# Side-chain substitutions in a minibinder against a PRD domain-containing protein

The target was a PRD domain-containing protein from Erysipelotrichaceae.

Target sequence: MDFTERLNLYLEGGMIQPDDVADVQAIITMFDQKYHIVLQEENADTFIAHLCAAFGRSATGEEVEPLPPEVKAELEGLDSYPQSLQMLKDVMAATRNRLNPTEQDYALLHINNLIARLAEGCGN

Starting binder: NLSPEERERRKQFNIRVAKVFAKDTEKQKEKWEKNLSADGKKRRIQKDFIEELQGLIERTEKVILQ

The predicted pose of the binder on its target:
């Protein structure tokens, strides 16, 4: 299932703006075209919800608490971390560089979670 | 392929990640619960997305319980 209902709900509820919807859709298109990953509610609902929340925080200057240091250290030690970093660069480009460093850490965590879930789902 | 020790380490990492995601979503839910619109139509829409945030928390917490 695509993200149309979630994005409309978040837009009408005031969490995000039309430009944020466009950025999320650009990320979805980029994942499909560049990585051949079809983002759907079933595999990426938390990732998309987090991006929307981060855009809302960026618009108001609100800051999110840093990741627990042990979580960040574990993420940085994973074999998938270099791939997650590359995907984050593409996400940053698609979102006009609006994610501050703490939000980037959360995005990395979500990206790595997505990679891990897809690897398990393929039985590989 | 992963050793049994590496599988357990990844499982424990996934649990810590799920706790981080759930906590972040709880903070969003609380923020919006305190900030509902005075406009009845918008307030109803906001309650619907607050309920969706609760659904995300519950799905994320199921990972922790496994």
């Amino acid at each position: 299932m695509d993200f149309t209902e979630r994005l409309n709900l978040y837009l009408e509820g005031g969490m995000i703006q039309p430009d944020d919807v466009a950025d999320v859709q650009a990320i979805i298109t980029m994942f499909d075209q560049k990585y051949h990953i079809v983002l759907q509610e079933e595999n990426a609902d938390t990732f998309i919800a987090h991006l929307c929340a981060a855009f809302g925080r960026s618009a108001t200057g609100e800051e999110v608490e840093p990741l627990p240091p042990e979580v960040k250290a574990e993420l940085e030690g994973l074999d998938s971390y270099p791939q997650s970093l590359q995907m984050l660069k593409d996400v940053m480009a698609a979102t006009r560089n609006r994610l501050n460093p703490t939000e980037q850490d959360y995005a990395l965590l979500h990206i790595n979670n997505l990679i891990a879930r897809l690897a398990e789902g393929c039985g590989n | 392929n992963l050793s049994p020790e590496e599988r357990e380490r990844r499982k424990q990492f996934n649990i810590r990640v799920a706790k981080v995601f759930a906590k972040d979503t709880e903070k969003q839910k609380e923020k919006w619960e305190k900030n509902l619109s005075a406009d009845g139509k918008k307030r109803r829409i906001q309650k619907d997305f607050i309920e969706e945030l609760q659904g995300l928390i519950e799905r994320t917490e199921k990972v922790i319980l496994q």

Every structure and outcome here came from a computational prediction, not from a laboratory measurement.

## 1. F21E

F21E, in the binder's first helix, was predicted to stabilize the complex. The phenylalanine had rested against target L109, H110 and N113. The glutamate instead lay against target H50 and H110 and hydrogen-bonded to both. Histidine can donate a hydrogen bond to a carboxylate, which may explain the gain, although binder F13 also extended its contacts to target N112 and N113. This mutant became the best design so far.

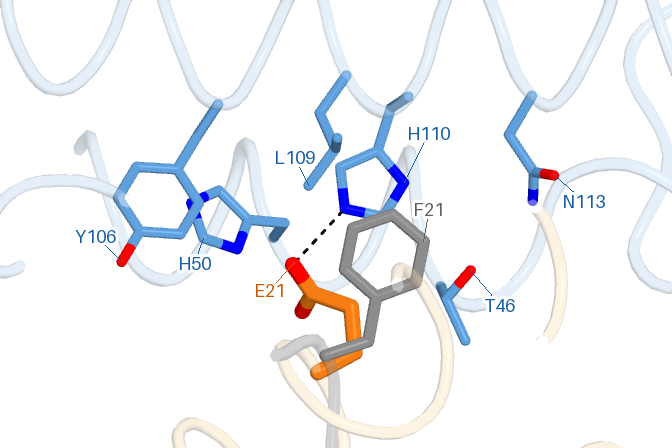
F21E is shown with the old side chain in gray, the new one in orange, and target residues including H50, L109, H110 and N113 in blue. Only one of the repeated predictions is pictured each time, with dashes for its possible hydrogen bonds; a bond that most other predictions lack is treated as absent in the text.

## 2. D48Q

In the second helix, D48Q brought a large predicted loss and was dropped. Aspartate and glutamine both only grazed target L9, so the local contacts did not explain the result. Farther away, binder Q28 lost touch with target M15, and binder F49 with target G13.

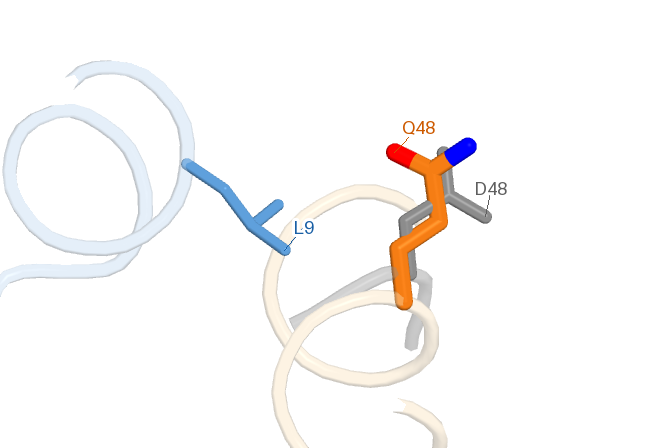
D48Q is shown beside target L9.

## 3. F49R

The second-helix substitution F49R was predicted to destabilize the complex severely and was not kept. The phenylalanine had nestled among target L9, Y10, G13 and M15, whereas the arginine mutant could not be placed reliably on the target. This largely nonpolar patch probably offered little to repay the cost of stripping water from a charged group.

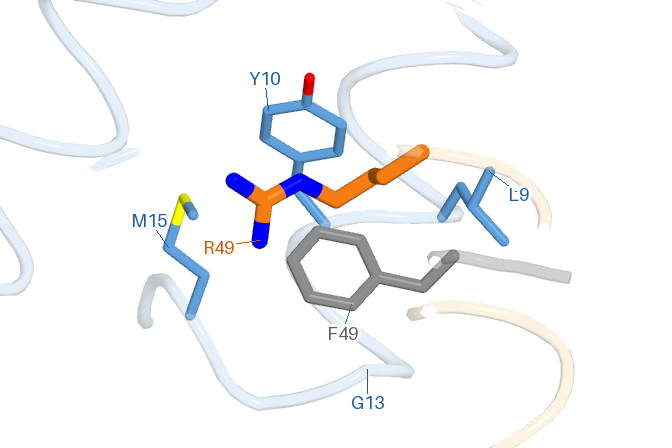
The F49R mutant is laid onto the earlier design's pose, with target L9, Y10, G13 and M15.

## 4. F13Y

With F13Y in the first helix, the binder was predicted to bind much more weakly. The phenylalanine had reached from target E74, L75 and L78 across to L109, N112 and N113. Tyrosine kept only E74 and L78. Its added hydroxyl may have been too bulky or too polar for the ring to settle among the leucines. Binder F13 stayed.

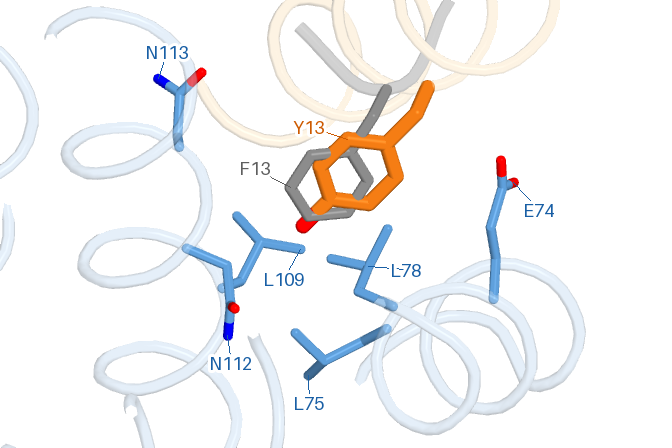
F13Y is shown among target E74, L75, L78, L109, N112 and N113.

## 5. F13I

F13I, at the same position, was far inferior by the score and was discarded. Of the target residues that the phenylalanine had touched, isoleucine reached only L78. Hydrophobicity alone was apparently not enough, since a shorter, branched side chain cannot cover the same surface as a flat ring.

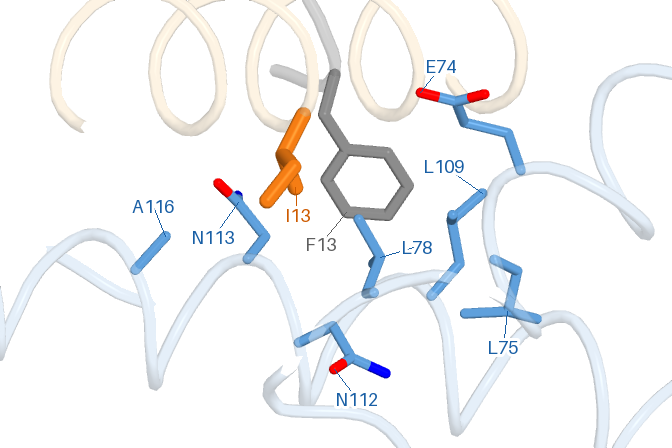
F13I is shown with nearby target residues, including L75, L78 and L109.

## 6. D48A

The second-helix mutant D48A was predicted to bind far more weakly, so the aspartate remained. Alanine, like aspartate, merely brushed target L9, and the contact between binder Q28 and target M15 disappeared again. Both substitutions at this position removed a negative charge, which hinted at an electrostatic role, but no direct contact confirmed one.

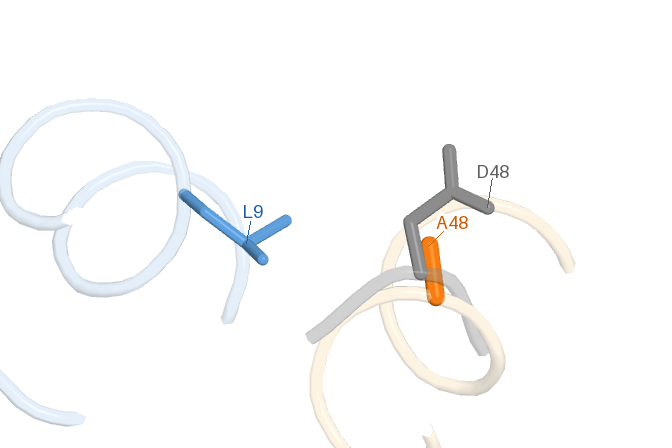
D48A is shown next to target L9.

## 7. K31S

K31S, in the first helix, was predicted to destabilize the complex strongly and was rejected. The lysine had formed a salt bridge with E62 in a target loop, while serine found no lasting partner. A short, neutral side chain supplies neither the reach nor the charge for that pairing, which probably accounted for much of the loss.

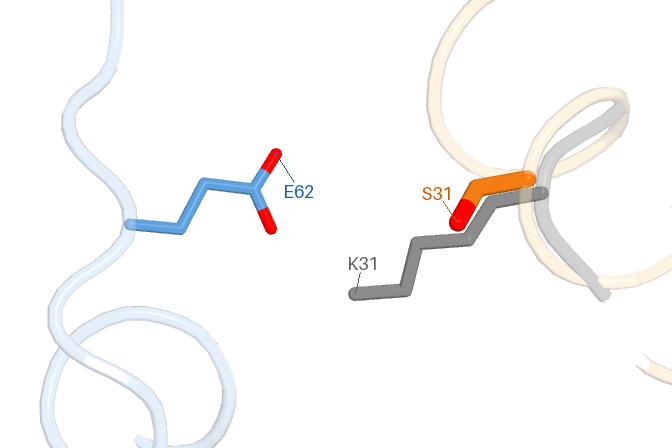
K31S is shown with target E62.

## 8. E21F, F49Y and L56F

This mutant combined E21F in the first helix with F49Y and L56F in the second, and it was predicted to bind more tightly. All three were carried forward.

The restored binder F21 gave up the glutamate's hydrogen bonds and leaned on target L109 and H110. Binder Y49 kept target Y10 and M15 but no longer reached L9 or G13. Binder F56 met target T46, where the leucine had met D45. The whole binder also shifted, bringing its V20 against target P68 and its K23 into a salt bridge with target E65. This comparison alone could not assign the gain to any one substitution.

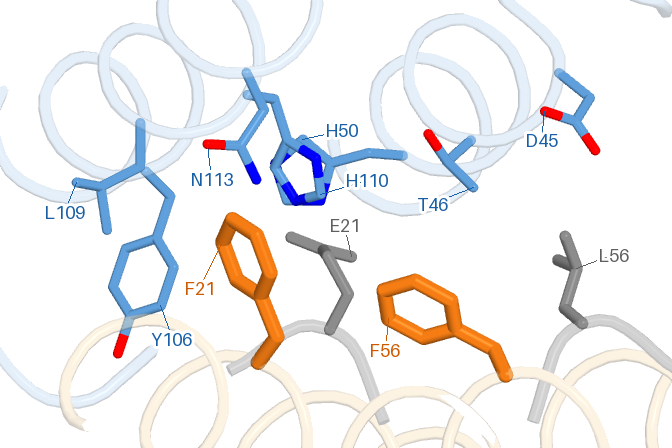
E21F and L56F are shown with target residues including D45, T46, H50, L109 and H110.

## 9. F21E

Made in this new background, the first-helix substitution F21E gave a large predicted loss, and phenylalanine was retained. The ring had lain against target L109 and H110, and with glutamate the prediction settled on no dependable binding arrangement.

The same substitution had helped when the binder carried F49 and L56. With Y49 and F56, the shifted binder may have relied on the ring's nonpolar contact, or may have held a carboxylate poorly placed for the target's histidines. The value of a side chain thus depended on the rest of the interface.

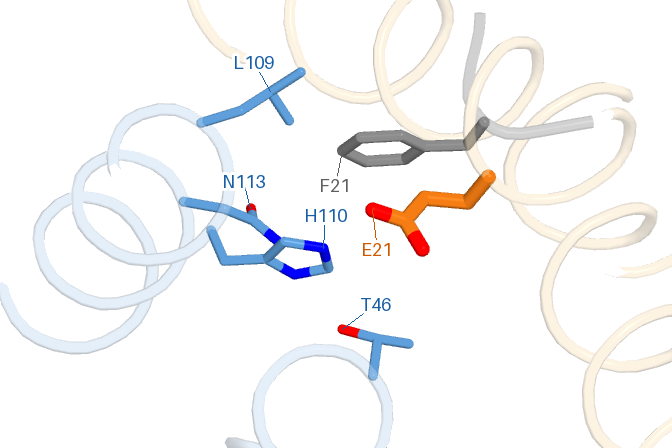
F21E is shown near target T46, L109, H110 and N113.

## 10. T60F

T60F, late in the second helix, was superior by the score and joined the best design so far. Threonine had not engaged the target consistently, but the larger phenylalanine reached target T46, which binder F56 also touched. The ring probably helped by extending the covered surface. In the first helix, binder V20 also gained target V71 and L109, and binder F21 gained target N113.

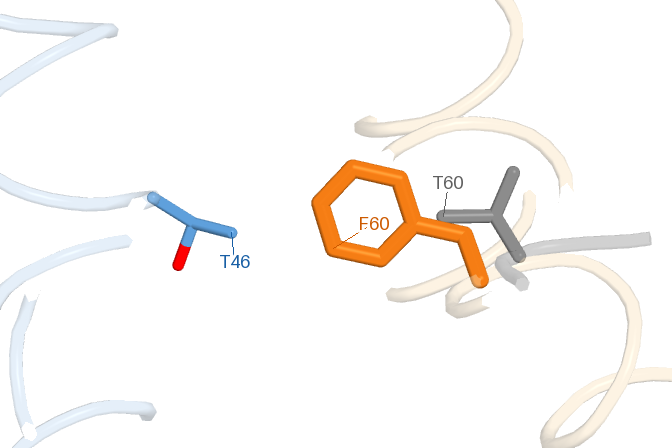
T60F is shown beside target T46.

## 11. D24Y, I45A and E52I

D24Y in the first helix, together with I45A and E52I in the second, was predicted to destabilize the complex greatly. None was kept.

Binder D24 had touched target Y106, and tyrosine added H50, V64 and R57, hydrogen-bonding to the last. Binder I45 had covered target L9, E12 and G13, whereas alanine met L9 and Y10. Binder E52 had made a salt bridge with target R6 and a hydrogen bond with Y10, while isoleucine simply lay against R6, D45 and T46.

The binder shifted, and its V17 and V20 both left target L109. That lost nonpolar contact may have outweighed the additions, but no single substitution could be blamed.

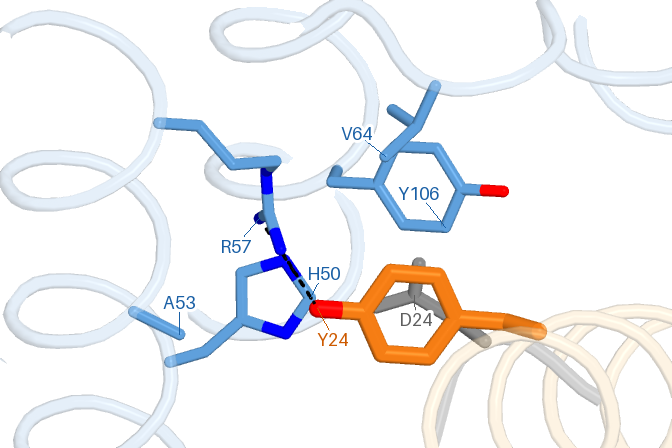
D24Y is shown among target H50, A53, R57, V64 and Y106.

## 12. Q28E

Q28E, in the first helix, left predicted binding essentially unchanged and was not adopted. Both side chains sat against target A53, and a hydrogen bond to target R57 became a salt bridge. The added attraction may have been offset by the greater cost of taking a carboxylate out of water.

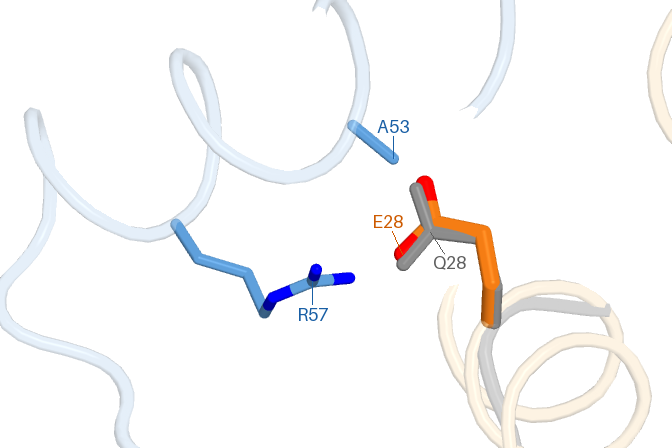
Q28E is shown with target A53 and R57.

## 13. K27L

The neighboring substitution K27L was about even by the score, and lysine stayed. Its salt bridge with target E65 vanished, and leucine made no persistent contact in its place. Binder K23 also paired with that loop glutamate, which may have made K27 dispensable.

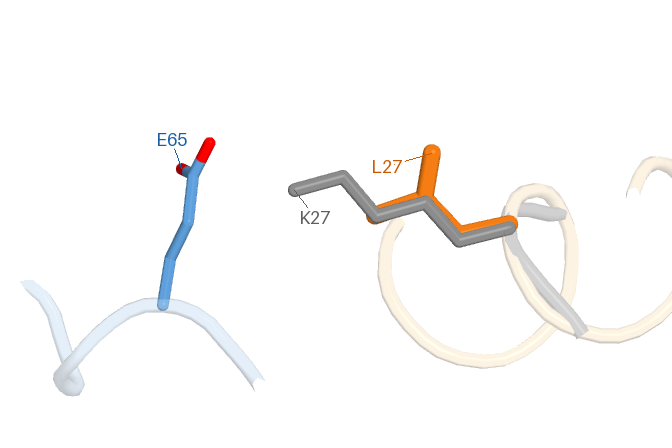
K27L is shown near target E65.

## 14. K42R

A large predicted loss followed K42R in the second helix, and the mutant was set aside. Lysine had only skimmed target E12, and arginine only skimmed G13. Elsewhere, binder R59 came close to target R117, a possible source of repulsion, but the contacts at position 42 did not account for so large an effect.

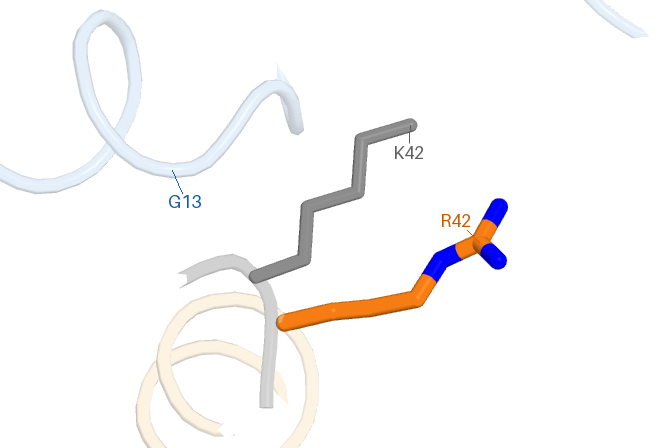
K42R is shown by target G13, with the old binder laid onto the new pose.

## 15. K42N

K42N, at the same site, produced no clear predicted gain or loss and was not carried forward. Asparagine kept the marginal contact with target E12, which binder K41 now touched as well. Position 42 therefore seemed not to need a positive charge, and the previous loss may have been particular to arginine.

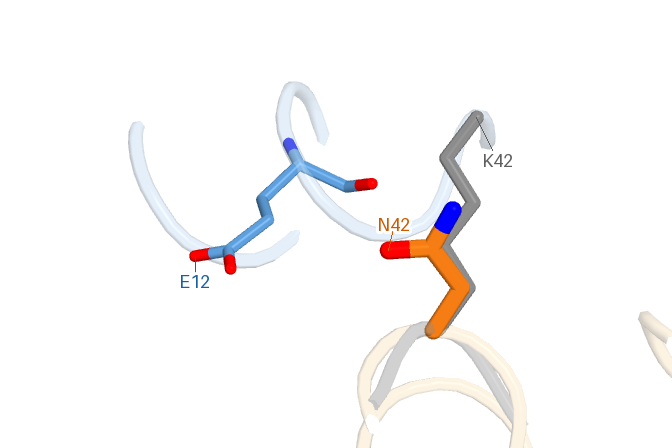
K42N is shown beside target E12.

## 16. E52A

With E52A in the second helix, the complex was predicted to be about as stable as before, and glutamate was left in place. Alanine lost both the salt bridge to target R6 and the hydrogen bond to target Y10 without replacing them. Such polar pairs compete with water and can contribute little overall. This also suggested that losing them was not, by itself, what had hurt mutant 11.

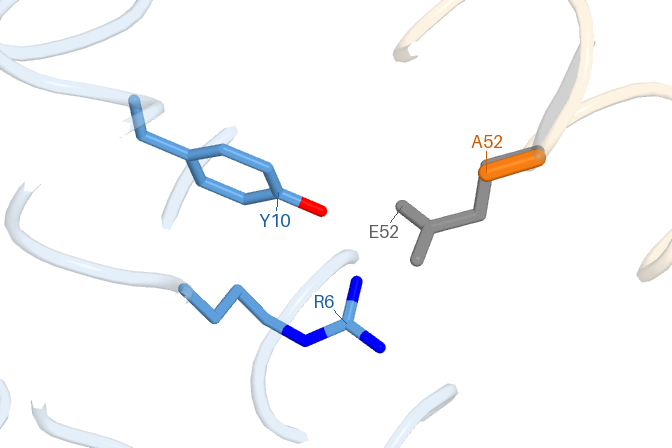
E52A is shown with target R6 and Y10.

## 17. Q46R

Q46R, in the second helix, was neutral by the score and was not taken up. Glutamine and arginine each hydrogen-bonded to the backbone of G13 in a target loop. Either can donate to a backbone carbonyl, so the interaction was preserved and the added charge apparently contributed little.

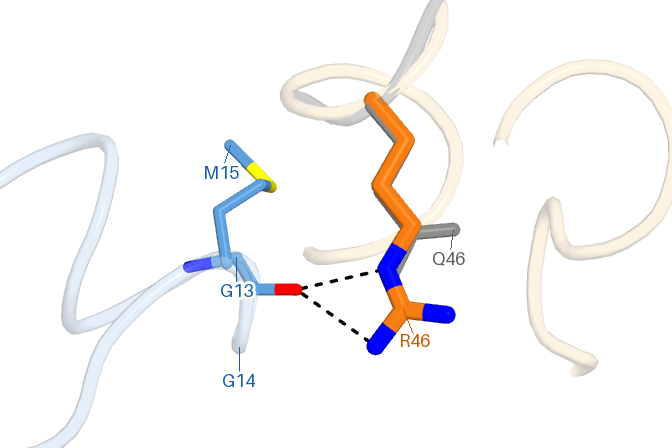
Q46R is shown alongside target G13, G14 and M15.

## What the predictions favored for this target

The best design overall was mutant 10, which differed from the start by F49Y, L56F and T60F. Its interface was modelled with confidence, and it was predicted to bind far more tightly than the starting binder.

Final binder: NLSPEERERRKQFNIRVAKVFAKDTEKQKEKWEKNLSADGKKRRIQKDYIEELQGFIERFEKVILQ

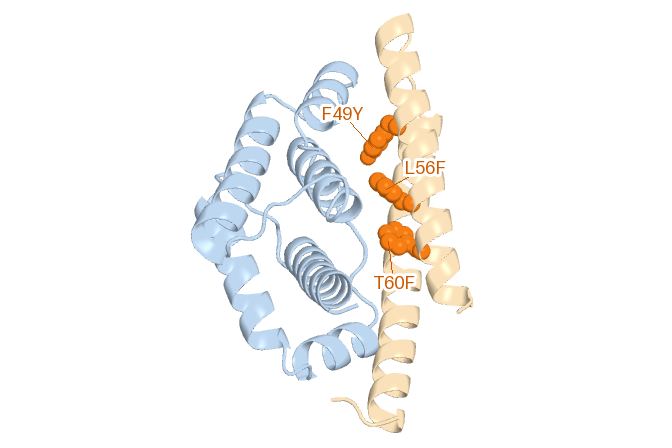
The whole final complex is shown with the target in pale blue, the binder in pale orange, and the side chains that differ from the start as orange spheres.

On the binder's first helix, the predictions favored a nonpolar face of F13, V17, V20 and F21 against the target surface around L75, L78, Y106 and L109. Position 13 preferred phenylalanine to both tyrosine and isoleucine. Position 21 favored glutamate in the starting background, but phenylalanine once Y49 and F56 were present.

On the second helix, they favored aromatic side chains: binder Y49 against target Y10 and M15, and binder F56 and F60 around target T46. Only F60 was shown to help individually, since Y49 and F56 arrived together.

Among the charged binder residues, the predictions favored keeping K31, opposite target E62, and D48, whose role remained unexplained. Positions 27, 28, 46 and 52 each tolerated the single substitution tried there, so a salt bridge in the model did not guarantee an important contact. The changes to avoid were arginine at 42 or 49, loss of the charge at 31 or 48, and the combination of D24Y, I45A and E52I, which drew the binder's valines away from target L109.